Side-chain recognition between an antibody Fv and an HMA domain

The target was an HMA domain-containing protein, represented by this sequence: MQNTLNLSVTGMHCGSCVRRVTTALEAVPGVQVQSVEVGLAHVAFDPDKATPQEIAASINRIGFQASIQ

The starting design was an antibody Fv with these chains: VH: EVQLQQSGAELVRAGSSVKMSCKASGYTFTLFSINWVKQRPGQGLEWIGYIRPIDGITKYNEKFKGKTTLTVDKSSSTAYMQLRSLTSEDSAVYFCARYLPGTKTLSFGYWGQGTTLTVSS VL: DISMTQGTSSLSARLGDRVTISCRASQDIDGILNWYQQKPDGTVSLLIYYADKLRSGVPSRFSGSGSGTDYSLTISTLEQEDIATYFCQQTESVTYTFGGGTKLEIK

All structures and outcomes described here were computed by a predictive model, and none was measured. Residues are numbered sequentially along each chain, not by an antibody convention.

The starting heavy chain lay mainly against the target's strands. Its L31, F32, R52 and Y99 rested on target H42, S35, L40 and E37, respectively, and its S33 hydrogen-bonded to E37. On the target's helical surface, heavy-chain L106 met V18, while heavy-chain K104 lay along R19 and T22 and formed a salt bridge with E26. Light-chain I32, T91 and E92 gathered around target G15 and S16, and light-chain D30 and Y50 engaged target R19. Each variant was compared with the baseline, the best design up to that point.

Variant 1. Heavy-chain T103S replaced a CDR-H3 threonine that had no lasting contact with the target. The variant ranked far higher and became the baseline. The serine made no lasting contact either, although light-chain I32 now touched target S16. Removing a methyl group may have let the loop settle differently, but the contacts did not explain so large a gain.

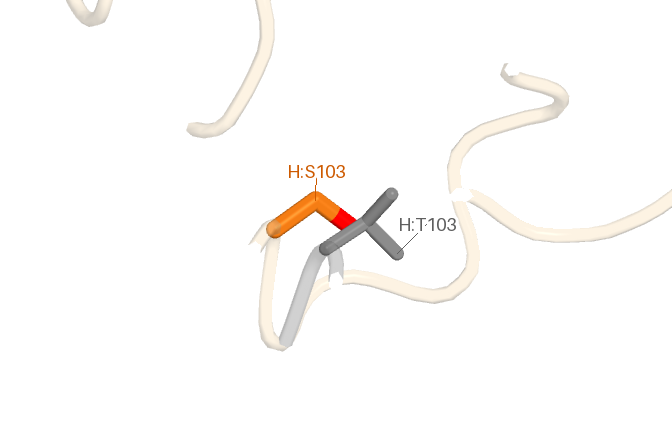
Heavy-chain T103S, with no target residue near enough to draw; close-ups show the old side chain in gray, the new in orange and target residues in blue. Dashes in these pictures mark polar contacts in a single prediction; a bond that most other predictions lack is treated as absent in the text.

Variant 2. Heavy-chain L31F enlarged a CDR-H1 residue that lay against target Q34 and H42 and hydrogen-bonded through its backbone to S35. Predicted affinity fell, and the leucine stayed. Phenylalanine kept the same contacts, leaving the cause unclear; its rigid ring may have fitted the strand surface less comfortably.

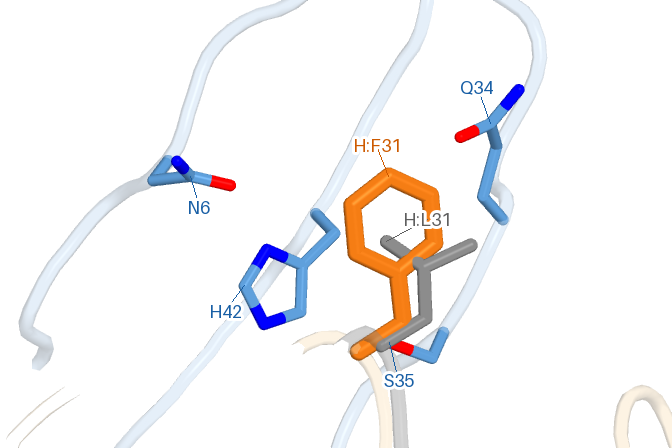
Heavy-chain L31F beside target N6, Q34, S35 and H42.

Variant 3. Heavy-chain S33A removed the hydroxyl of a CDR-H1 serine whose side chain and backbone hydrogen-bonded to target E37. This variant ranked far lower and was set aside. It could not be placed reliably on the target, so its contacts were unknown. The hydroxyl, a good partner for a carboxylate, probably helped anchor the heavy chain.

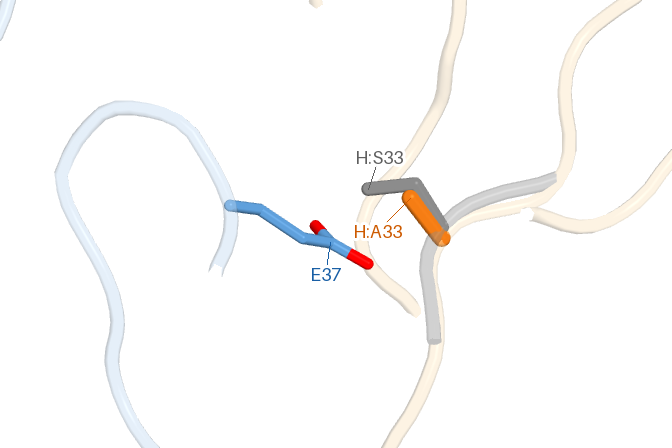
Heavy-chain S33A overlaid on the baseline pose, with target E37.

Variant 4. Light-chain D30S+V94S changed a CDR-L1 aspartate that formed a salt bridge with target R19 and a CDR-L3 valine with no persistent target contact. Predicted affinity rose, and both substitutions were carried forward. S30 had no stable partner, while S94 just grazed target H13. The salt bridge appeared dispensable in this setting, but the gain could not be assigned to either substitution.

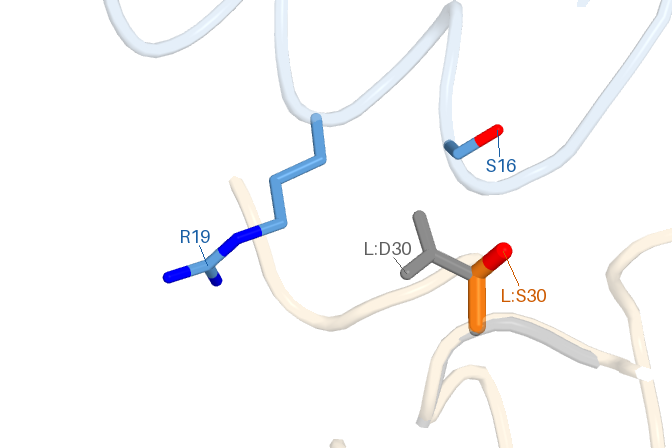
Light-chain D30S with target S16 and R19.

Variant 5. Light-chain G31D put an acidic side chain on a CDR-L1 position that had no regular contact with the target. The design ranked higher and became the new baseline. D31 only brushed target R19, but neighboring light-chain I32 now lay against that arginine. Charge attraction or a less flexible loop could have contributed.

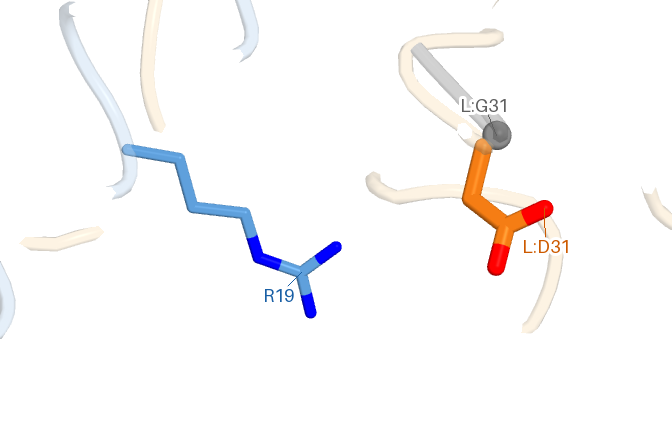
Light-chain G31D near target R19.

Variant 6. Heavy-chain S33T+I54L altered both the serine bonded to target E37 and a CDR-H2 isoleucine at the fringe of target N6, L40 and H42. Predicted affinity fell sharply, and neither substitution was kept. No dependable arrangement of the complex emerged. Threonine retained a hydroxyl, so its extra methyl may have crowded the site, although I54L could also have been responsible.

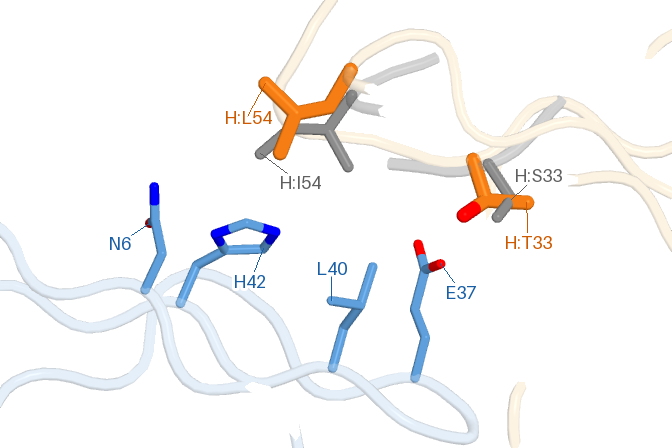
Heavy-chain S33T+I54L overlaid on the baseline pose, with target N6, E37, L40 and H42.

Variant 7. Heavy-chain F32R exchanged a CDR-H1 ring resting on target S35 for a long, positive side chain. The variant ranked far below the baseline. R32 hydrogen-bonded to S35 and formed a salt bridge with target E37, while the Fv shifted and gained contacts at target V38 and G39. Heavy-chain L31 lost its contact with target Q34, and the backbone hydrogen bonds from heavy-chain L31 and S33 to target S35 and E37 disappeared. The new charge pair probably did not repay that disruption.

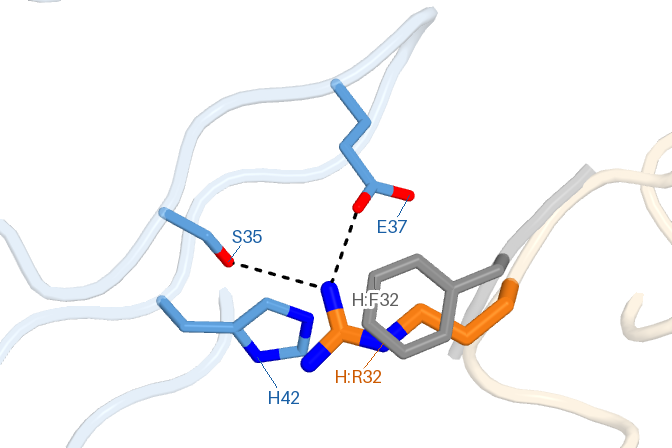
Heavy-chain F32R with target S35, E37 and H42, the baseline binder overlaid on the variant's pose.

Variant 8. Light-chain Y50E placed a carboxylate in CDR-L2, where tyrosine had lain against target R19. A large fall in predicted affinity left the baseline unchanged. E50 formed a salt bridge with R19, but the Fv moved. The heavy chain gained contacts at target V38 and T22, yet its L31 lost its hold on Q34 and S35, and its R52 lost a hydrogen bond to the V38 backbone. A broad ring against the arginine seemed to support the pose better than an opposing charge.

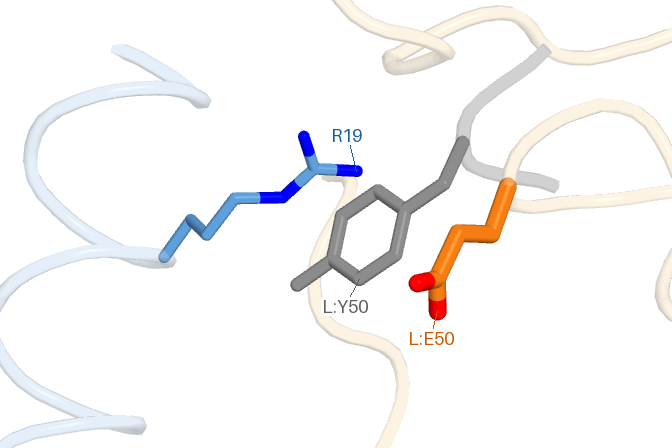
Light-chain Y50E beside target R19.

Variant 9. Light-chain E92L replaced a CDR-L3 glutamate that touched target C14 and hydrogen-bonded to the backbones of G15 and S16 and the side chain of S16. The design ranked far lower and was dropped. Its position on the target was uncertain. Exposed backbone amides at the start of a helix generally welcome hydrogen-bond acceptors, and leucine's lack of one in its side chain was a likely cause.

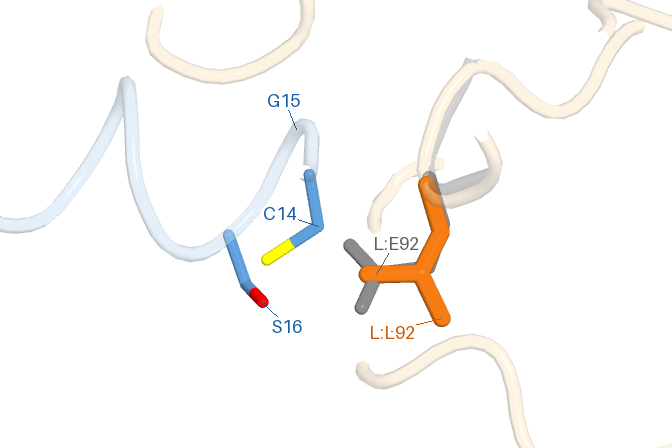
Light-chain E92L overlaid on the baseline pose, with target C14, G15 and S16.

Variant 10. Heavy-chain R52K kept the charge of a CDR-H2 residue that leaned on target L40 and hydrogen-bonded to the V38 backbone. It ranked lower, so arginine was retained. Lysine preserved the V38 bond and added a salt bridge with target E37, but no longer reached L40. At target R19, light-chain Y50 gained a hydrogen bond and light-chain I32 lost contact. Arginine's flat tip may have covered L40 in a way lysine could not.

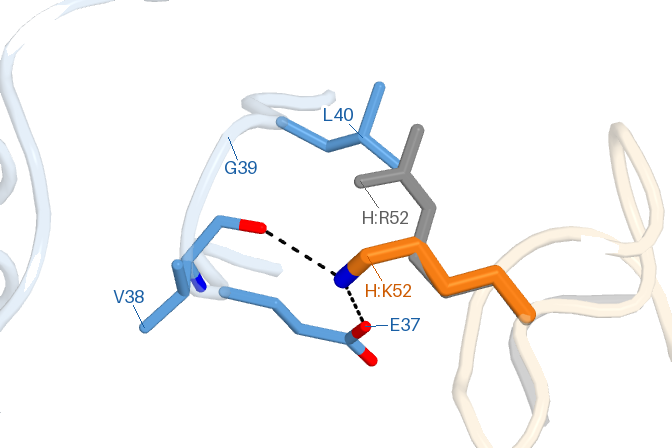
Heavy-chain R52K with target E37, V38, G39 and L40.

Variant 11. Heavy-chain L106F introduced a ring where a CDR-H3 leucine nestled against target V18. Predicted affinity fell steeply, and the baseline stood. The prediction gave no trustworthy placement for the Fv. Because both residues were hydrophobic, size or shape was the likelier problem.

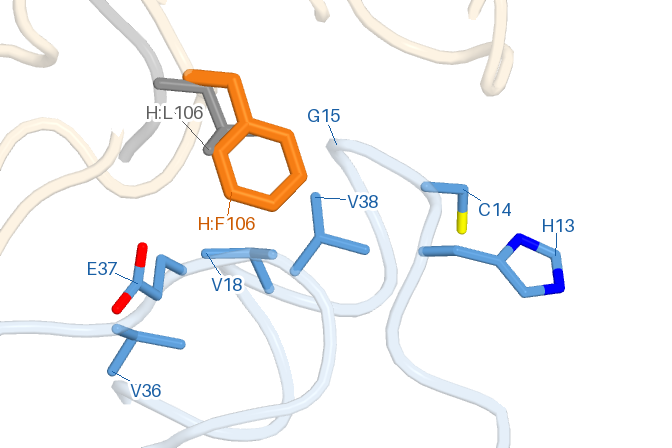
Heavy-chain L106F among target H13, C14, G15, V18, V36, E37 and V38.

Variant 12. Heavy-chain S33G removed the whole side chain of the serine bonded to target E37. Like the alanine variant, it ranked far lower and was discarded. The complex was again poorly defined, plausibly because the hydroxyl was missing and perhaps also because glycine loosened the loop.

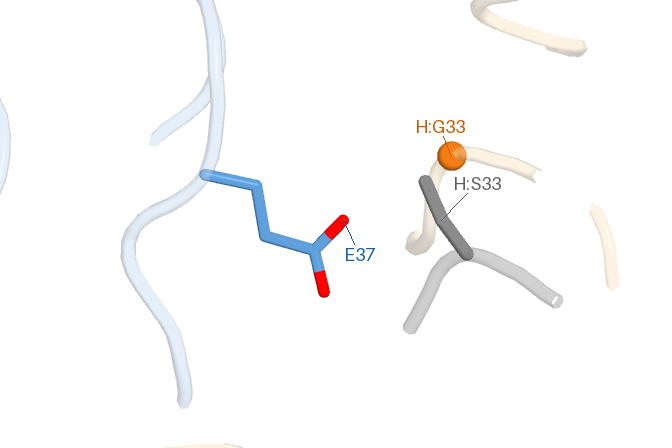
Heavy-chain S33G overlaid on the baseline pose, with target E37.

Variant 13. Light-chain E92N put a shorter, neutral amide in place of the glutamate that engaged target C14, G15 and S16. Predicted affinity fell a long way, and glutamate stayed. N92 maintained the hydrogen bonds to G15 and S16 but lost C14, and light-chain T91 lost its backbone bond to G15. Together with E92L, this suggested that the site needed glutamate's reach or charge as well as its polarity.

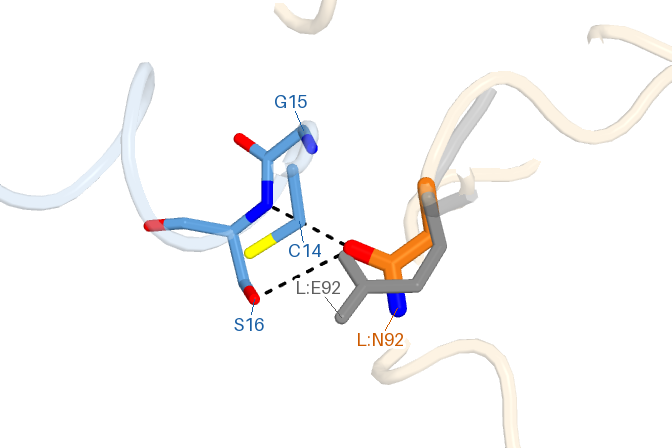
Light-chain E92N beside target C14, G15 and S16.

Variant 14. Heavy-chain S33G+Y50F changed the serine partner of target E37 along with a CDR-H2 tyrosine that skimmed target V38. The pair ranked far lower and was not adopted. No reliable pose was found. S33G had already caused a large fall alone, so this result revealed little about Y50F.

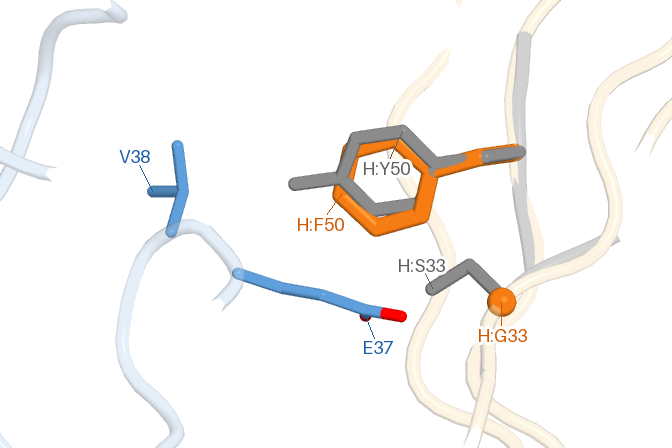
Heavy-chain S33G+Y50F overlaid on the baseline pose, with target E37 and V38.

Variant 15. Heavy-chain Y99N shortened a CDR-H3 residue that rested against target E37. The ranking was essentially unchanged, and the baseline kept its tyrosine. Asparagine hydrogen-bonded to E37, which may have offset the loss of the ring's contact.

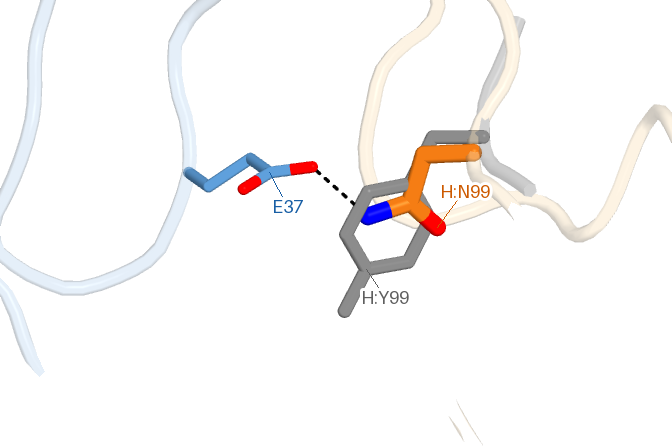
Heavy-chain Y99N near target E37.

Variant 16. Heavy-chain Y50F, this time alone, removed the hydroxyl from the tyrosine that lightly touched target V38. Predicted affinity fell markedly, far below that of the baseline. F50 had no sustained target contact. Heavy-chain K104 gained contacts with target R19, T22 and T23, but heavy-chain G102 lost its backbone bond to target Q34, and light-chain I32 parted from target S16 and R19. The hydroxyl may have helped organize the binding loops despite its marginal contact.

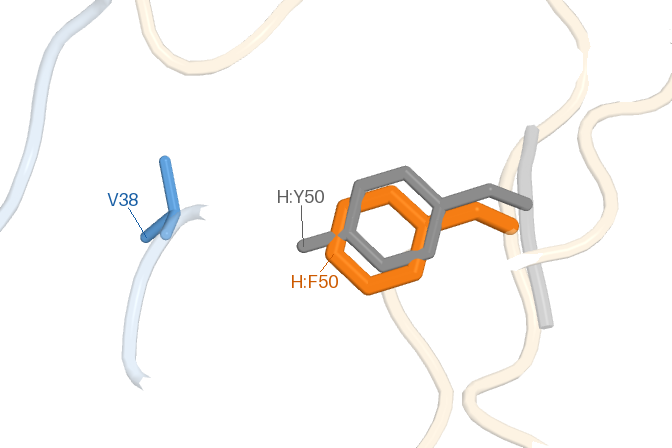
Heavy-chain Y50F beside target V38.

The best design overall was variant 5, which combined heavy-chain T103S with light-chain D30S+G31D+V94S and ranked far higher than the start. Its chains were: VH: EVQLQQSGAELVRAGSSVKMSCKASGYTFTLFSINWVKQRPGQGLEWIGYIRPIDGITKYNEKFKGKTTLTVDKSSSTAYMQLRSLTSEDSAVYFCARYLPGSKTLSFGYWGQGTTLTVSS VL: DISMTQGTSSLSARLGDRVTISCRASQDISDILNWYQQKPDGTVSLLIYYADKLRSGVPSRFSGSGSGTDYSLTISTLEQEDIATYFCQQTESSTYTFGGGTKLEIK

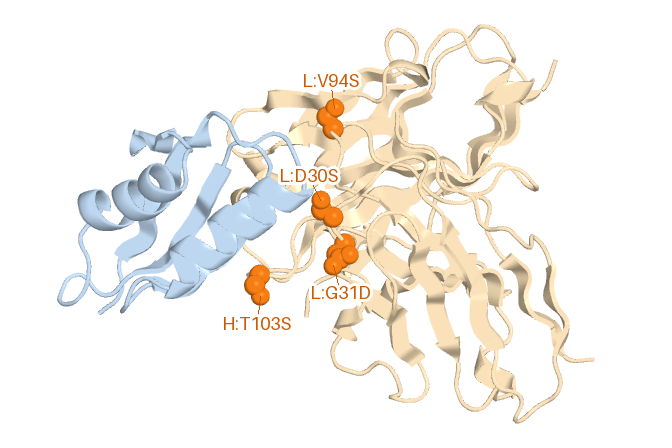
The whole final complex, with the target in pale blue, the binder in pale orange and side chains that differ from the start as orange spheres.

The final interface was predicted with confidence and included a hydrogen bond from heavy-chain S103 to target E26, absent when that serine was first introduced. The gains had come from small polar or acidic side chains at positions that, apart from light-chain D30, began without steady target contacts.

Along the target's strands and adjoining loop, the predictions favored heavy-chain leucine at 31 against Q34 and H42, phenylalanine at 32 over S35, a small hydroxyl-bearing serine at 33 for E37, and arginine at 52 spanning V38 and L40. They also favored tyrosine at heavy-chain 50, whereas heavy-chain 99 accepted either tyrosine or asparagine. On the helical side, they favored leucine at heavy-chain 106 against V18, glutamate at light-chain 92 for C14, G15 and S16, and tyrosine at light-chain 50 against R19, with light-chain I32 alongside.

The predictions argued against rings at heavy-chain 31 and 106, loss of the hydroxyls at heavy-chain 33 and 50, and neutral replacements at light-chain 92. They also argued against trading close-fitting contacts for charge pairs: every variant that formed a new salt bridge with target E37 or R19 ranked lower than its baseline.